Researcher: The target is an HTH LytTR-type domain-containing protein from Cohnella: MNVALQEKNVYEDFEPRQDTLFFKVGAHGLISFHGRNYNIKKRLSADERNNLITDSATFFRVSSDCYVNVKNISVIGDHDIFFGDTSKRLSCSQRKQQMIRQMLDK

The starting minibinder is: VPRDWEMEFPVSPGATEETMWRAFRILLRAAEKAASGEELERLKREIVRKFEAAFDEFLRREAQ

Structure prediction before any mutation:
Amino acid sequence: MNVALQEKNVYEDFEPRQDTLFFKVGAHGLISFHGRNYNIKKRLSADERNNLITDSATFFRVSSDCYVNVKNISVIGDHDIFFGDTSKRLSCSQRKQQMIRQMLDK
Amino acid sequence: VPRDWEMEFPVSPGATEETMWRAFRILLRAAEKAASGEELERLKREIVRKFEAAFDEFLRREAQ
Repeated sequence: MNVALQEKNVYEDFEPRQDTLFFKVGAHGLISFHGRNYNIKKRLSADERNNLITDSATFFRVSSDCYVNVKNISVIGDHDIFFGDTSKRLSCSQRKQQMIRQMLDK
Repeated sequence: VPRDWEMEFPVSPGATEETMWRAFRILLRAAEKAASGEELERLKREIVRKFEAAFDEFLRREAQ
């Protein structure tokens, strides 16, 4: 896919399945989205939140409140996962890293 | 009570001009999808102000 087509799709909507590296679920319907060079916290409805949380083909739950977009992982390290941006990383056990690798093989 | 919207433009060591501008466009689209009228104009001004500060930081780091 060329750059122009990718940018056109990104320009039409903010799409967590494409743009988010990981998100964290907070109190009162607040979701923190963490992307490349941006962070955004916004309130989502219960339906919108459930739509994201149940997308198990895209998001893997790495902790009680944190869901990683497996398609945007750059490196799976020994104890962490990375997103090409050295300031953003998540602790992730070897067992969960193994589950992520199996998820990506499907 | 937490705010309904909070936004940042962190300048990571791996930031490039392309990724910074992409982040700006993404937040503008998110605001346009979620708001209209006076609320949207307020969000746009805040996004622009924060991005200008972040892009100035990016340029300072590139100069080193």

Modeller: Nothing here is measured in a lab; every structure and every effect is a model's prediction.

Researcher: The first round changes the binder's T to S at position 19 and I to R at position 26. What happens?

Modeller: The pair is predicted to weaken binding greatly. In the starting helix, T19 hydrogen-bonds to target N37, and I26 rests against target F14, D19 and Y38. The variant cannot be placed reliably, so neither mutation can be singled out.

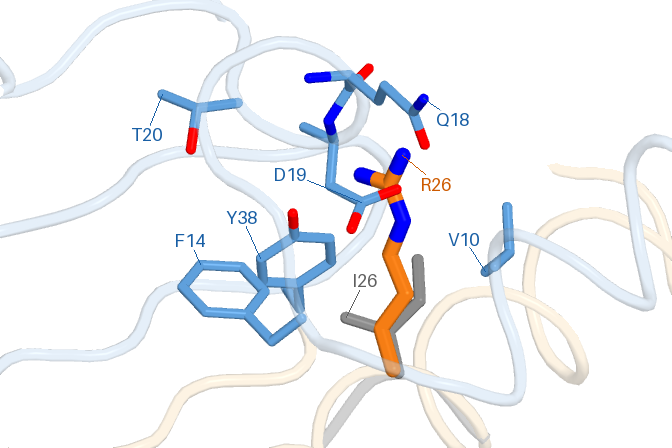
I to R at position 26, overlaid on the earlier pose, with the old side chain gray, the new one orange, and target residues including F14, D19 and Y38 blue. Here and below, any dashes link polar atoms that lie close in one sampled model; the text counts only contacts that most of the models share.

Researcher: What about E to G at position 6 and A to S at position 23?

Modeller: That is expected to be a much weaker binder. Strand residue E6 pairs backbones with target K41 and forms a salt bridge to it, while helical A23 nestles against target N37 and Y38. The new arrangement is uncertain; glycine may loosen the strand, or serine may suit that snug site poorly.

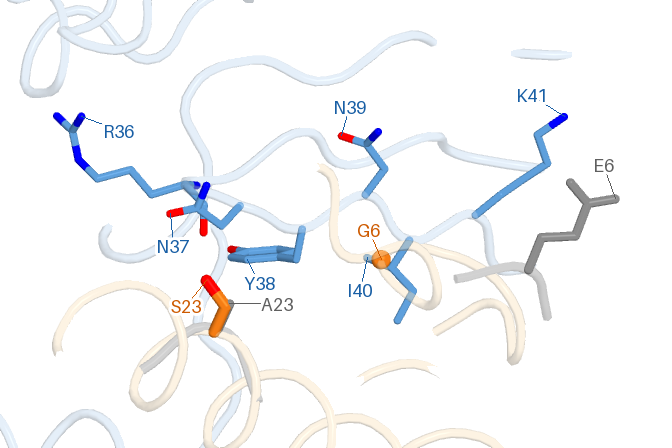
E to G at position 6 and A to S at position 23, overlaid on the earlier pose near target N37, Y38 and K41.

Researcher: And E to D at position 8, P to H at position 10 and P to E at position 13?

Modeller: Together they are predicted to be deleterious. The shorter D8 keeps the strand's backbone bond to target N39 but loses the side-chain bond, a possible cause. In the loop, H10 adds hydrogen bonds to target N37, Y38 and K88, while position 13 stays peripheral.

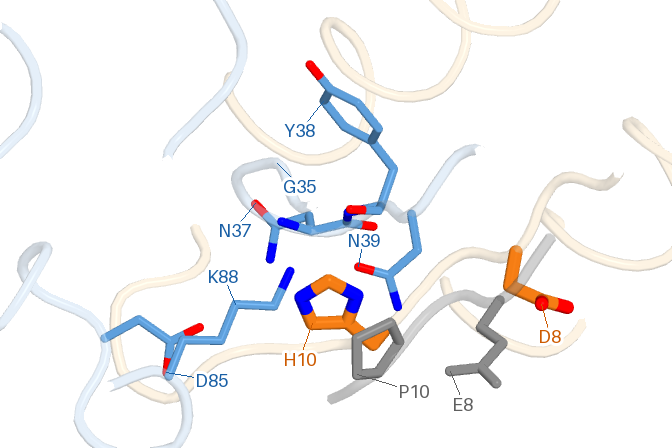
P to H at position 10 and E to D at position 8, beside target N37, N39 and K88.

Researcher: How do E to Y at position 8 and R to A at position 25 fare?

Modeller: They are predicted to weaken binding sharply. Helical R25 has no lasting target contact, whereas E8 bonds to target N39. Bulky tyrosine might disturb that pairing, but there is no dependable structure to show it.

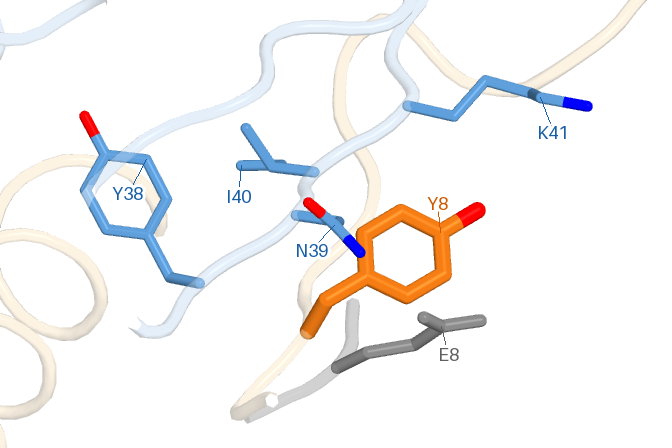
E to Y at position 8, superimposed on the earlier pose near target N39 and K41.

Researcher: Next is P to A at position 13, R to M at position 25 and L to K at position 27.

Modeller: This set is predicted to be strongly deleterious. Only helical L27 originally has a substantial contact, against target Y38. Putting a charge at that hydrophobic site is plausibly costly, though the variant's placement is unresolved.

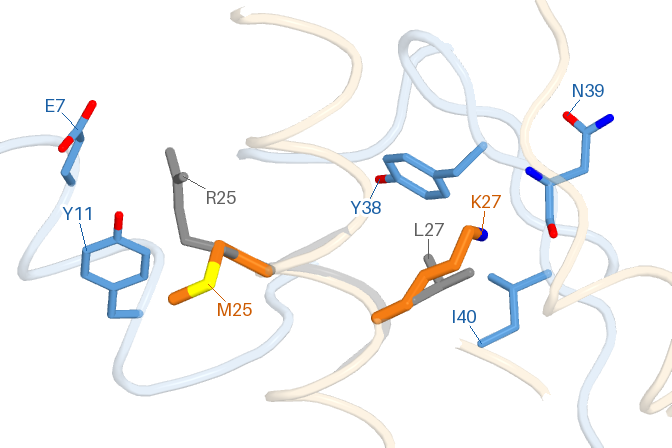
R to M at position 25 and L to K at position 27, overlaid on the earlier pose near target Y11, Y38 and I40.

Researcher: What of D to G at position 4, E to D at position 18 and R to A at position 25?

Modeller: The result is expected to be a far weaker binder. Loop residue D4 originally holds target R43 through a backbone bond and a salt bridge; the two helix residues make no steady contact. With no trustworthy pose, the contacts leave the cause open.

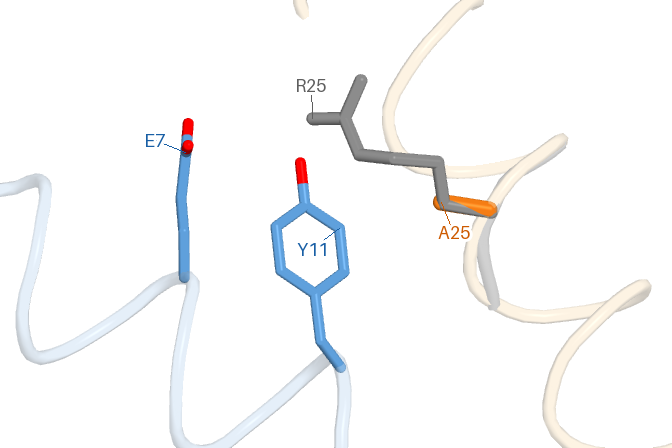
R to A at position 25, superimposed on the earlier pose with target E7 and Y11.

Researcher: And E to F at position 6 with F to H at position 9?

Modeller: These strand mutations are predicted to weaken binding severely. Phenylalanine cannot reproduce the salt bridge to target K41. F9 only grazes target N37 and Y38, so it may instead support the binder's fold. No reliable complex separates these explanations.

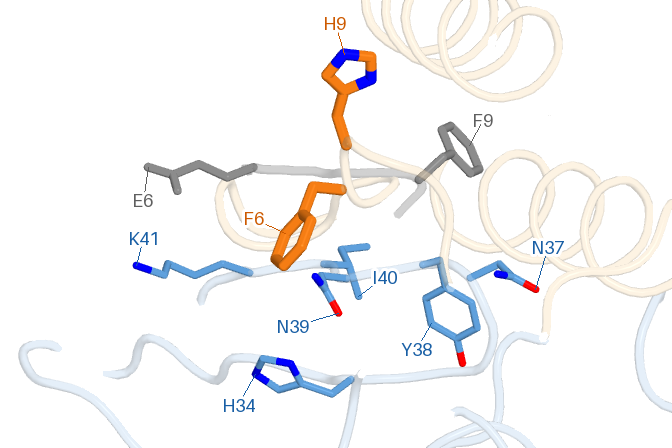
E to F at position 6 and F to H at position 9, overlaid on the earlier pose near target Y38 and K41.

Researcher: How about E to Y at position 6, T to I at position 19 and A to R at position 23?

Modeller: They are predicted to be highly deleterious, so the start remains the working design. The geometry is uncertain, but tyrosine lacks the charge that pairs with target K41, isoleucine lacks a hydroxyl for target N37, and arginine may crowd target Y38.

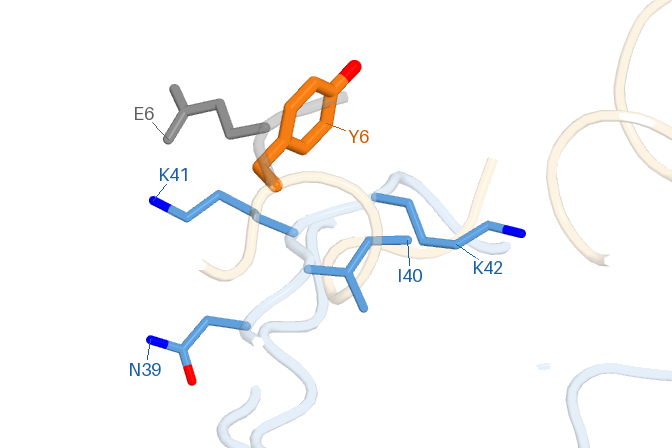
E to Y at position 6, superimposed on the earlier pose beside target N39 and K41.

Researcher: What follows from P to H at position 10, S to D at position 12 and K to Q at position 33?

Modeller: This is expected to be a stronger binder and becomes the working design. Unlike proline, H10 has a backbone NH to donate, and it pairs with target N37 while also bonding to target K88. D12 trades serine's bond to target D85 for one to the backbone of target N37, and rests against target T86. Helical Q33 gains a bond to target D13. The credit is shared.

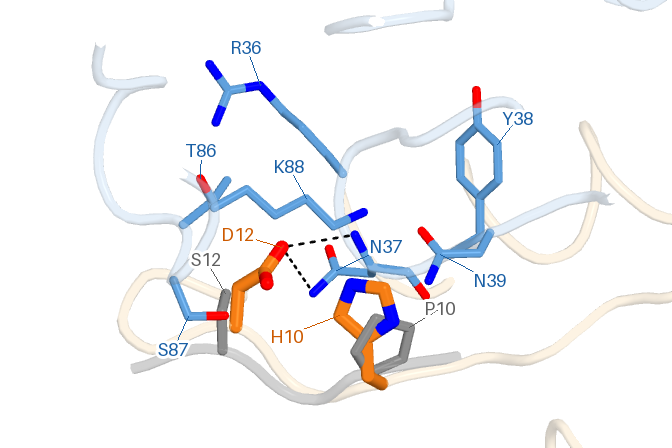
P to H at position 10 and S to D at position 12, with target N37, T86 and K88.

Researcher: From there, what about H to L at position 10 and D to L at position 12?

Modeller: They are predicted to weaken binding. L10 retains the backbone bonds but loses target K88. L12 lies against target T86 and K88, giving up its bonds to target N37. This polar patch seems to prefer hydrogen bonding to hydrophobic bulk.

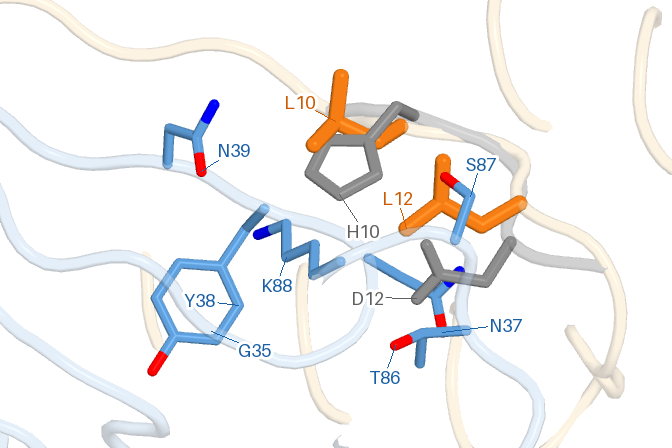
H to L at position 10 and D to L at position 12, near target N37, T86 and K88.

Researcher: And D to L at position 4 with R to A at position 22?

Modeller: The pair is predicted to be neutral and is not kept. L4 loses both the backbone bond and the salt bridge to target R43, suggesting these are dispensable here. Helix position 22 has no steady contact either way.

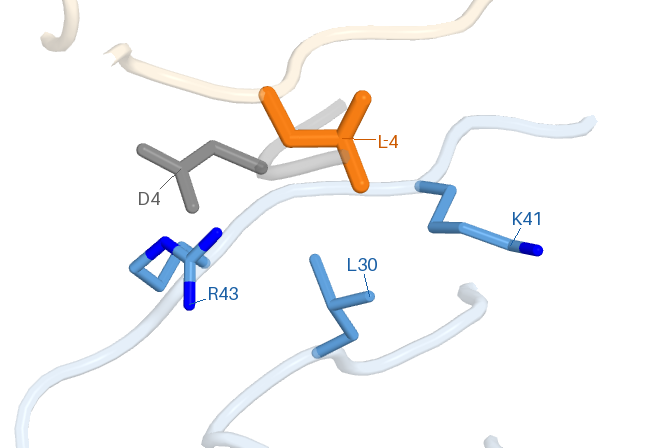
D to L at position 4, beside target L30, K41 and R43.

Researcher: What about F to D at position 9 and G to N at position 14?

Modeller: That is expected to be a much weaker binder. Loop residue G14 pairs backbones with target D85, perhaps using a shape that favors glycine, and aspartate at position 9 could destabilize the fold. Both ideas are tentative, since the variant has no clear placement.

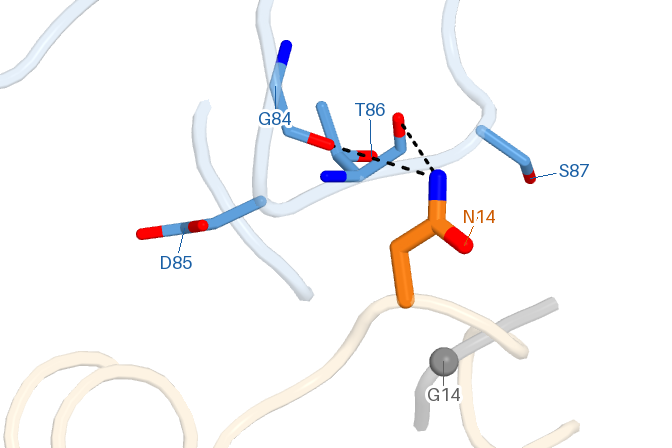
G to N at position 14, near target D85 and T86.

Researcher: The next round has M to F at position 7 and I to R at position 26.

Modeller: These are predicted to strengthen binding, and both carry forward. On the strand, F7 packs against target I40, which methionine only brushed. R26 keeps target F14 and Y38 and exchanges target D19 for P16 and I40. The same arginine appeared in the first round, so its effect may depend on the surrounding sequence.

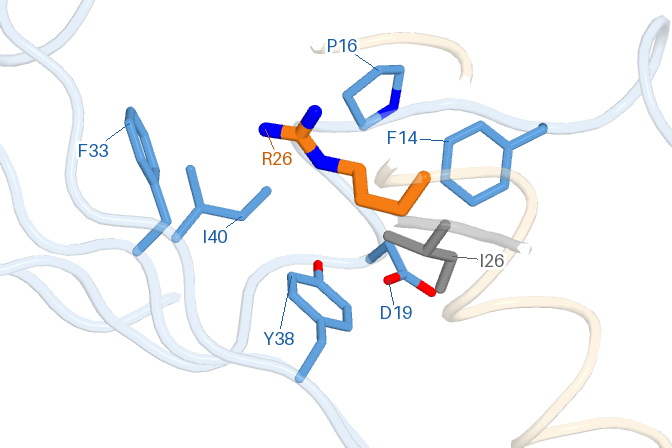
I to R at position 26, among target F14, P16, Y38 and I40.

Researcher: Then H to S at position 10, R to W at position 26 and L to I at position 27?

Modeller: The combination is predicted to be strongly deleterious. S10 keeps the backbone bonds but loses packing on target N37 and Y38 and the bond to target K88. W26 drops target P16 and I40, while I27 preserves leucine's contacts. That points tentatively to positions 10 and 26.

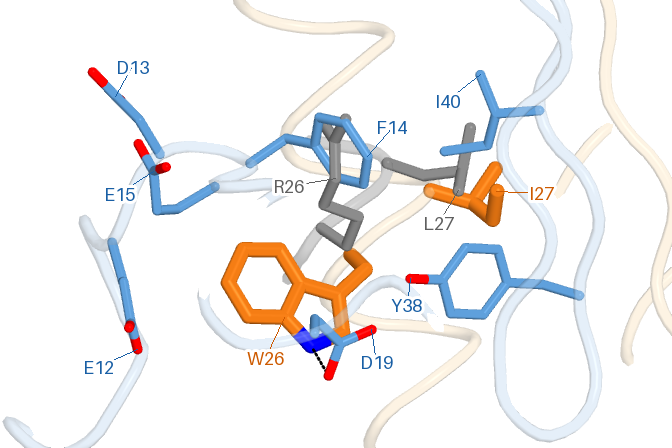
R to W at position 26 and L to I at position 27, with target F14, Y38 and I40.

Researcher: How do P to N at position 2, W to F at position 5 and L to V at position 27 fare?

Modeller: They are predicted to be beneficial and enter the working design. Position 2 has no steady contact here. Strand residue F5 keeps target I40 but leaves target K42, and V27 still meets target Y38 and I40. Binder A30 gains target I40 as F7 loses it, and E6 settles against target K41. Smaller hydrophobic side chains may allow closer seating.

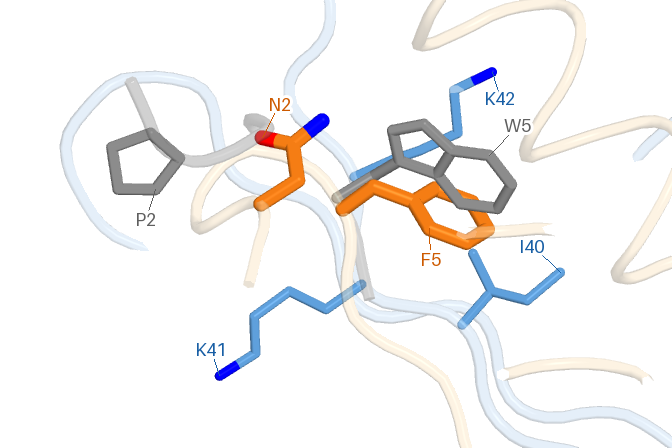
W to F at position 5 and P to N at position 2, with target I40, K41 and K42.

Researcher: And F to I at position 9 with A to E at position 15?

Modeller: This is expected to be a weaker binder. Both positions only skim the target before and after, but binder D12 loses packing and a hydrogen bond with target N37. The cost may be indirect, through a shifted loop.

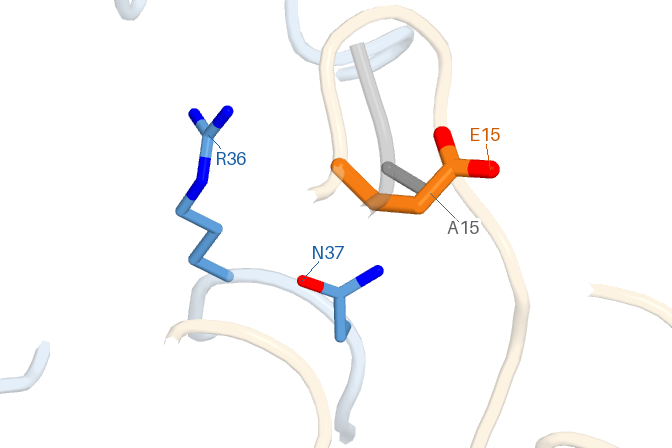
A to E at position 15, beside target R36 and N37.

Researcher: What about D to G at position 4, P to E at position 13 and T to S at position 19?

Modeller: Predicted binding is essentially unchanged, and the working design stays. G4 keeps the backbone bond to target R43 without the salt bridge, E13 eases off target T86, and S19 still bonds to target N37. A small hydroxyl side chain seems sufficient there in this background.

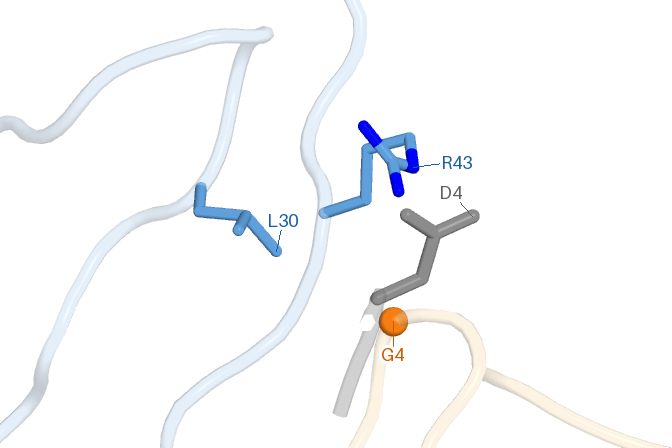
D to G at position 4, near target L30 and R43.

Researcher: And R to K at position 25, R to I at position 26 and Q to Y at position 33?

Modeller: These are predicted to be neutral and are not adopted. I26 packs against target F14, D19 and Y38 without the salt bridge that R26 now makes to target D19. K25 gains target F14, and position 33 remains marginal. Packing may matter more than charge at position 26.

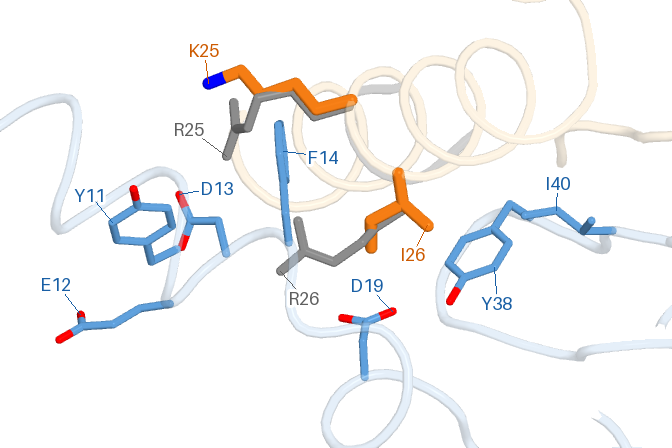
R to I at position 26 and R to K at position 25, with target F14, D19 and Y38.

Researcher: What happens with F to Q at position 5, G to H at position 14 and R to K at position 29?

Modeller: They are predicted to weaken binding. Q5 moves from target I40 to K42, H14 loses the backbone bond to target D85, and helical K29 lacks arginine's salt bridge to target D13. Binder D12 also loses its bonds to target N37. Any of these could contribute.

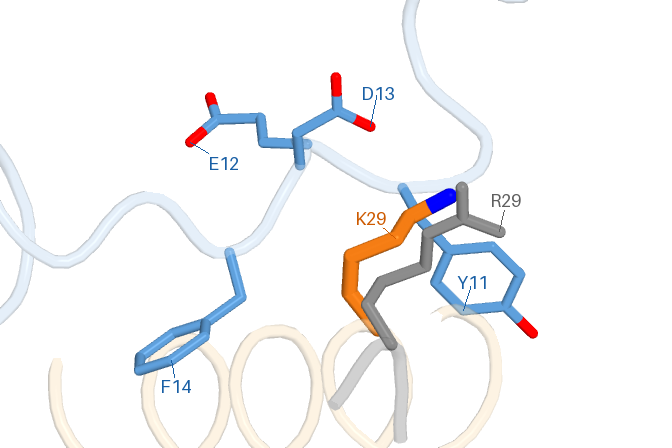
R to K at position 29, beside target Y11 and D13.

Researcher: Which design is best overall?

Modeller: The one combining rounds 9, 13 and 15, which is expected to be a far stronger binder than the start: VNRDFEFEFHVDPGATEETMWRAFRRVLRAAEQAASGEELERLKREIVRKFEAAFDEFLRREAQ

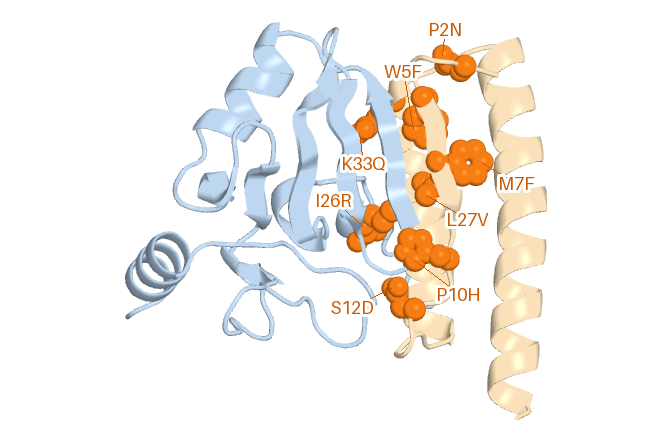
The whole final complex, with the target pale blue, the binder pale orange, and side chains that differ from the start as orange spheres.

Researcher: So what does this target want from a binder?

Modeller: The predictions favor a backbone paired with target R43, K41, N39 and N37 through binder positions 4, 6, 8 and 10, with glutamates at 6 and 8 and phenylalanine at 5 against target I40. The side chain at 4 looks less important. In the loop, they favor histidine at 10 for target K88, aspartate at 12 for target N37, and glycine at 14 beside target D85.

On the helix, they favor a small hydroxyl at 19, alanine at 23, arginine or isoleucine at 26 against target F14 and Y38, a compact hydrophobic residue at 27, and arginine at 29 facing target D13. They disfavor aromatics at 6 or 8, replacing F9, leucines at 10 and 12, and positive charge at 23 or 27. Every round combines mutations, so each of these preferences is an inference.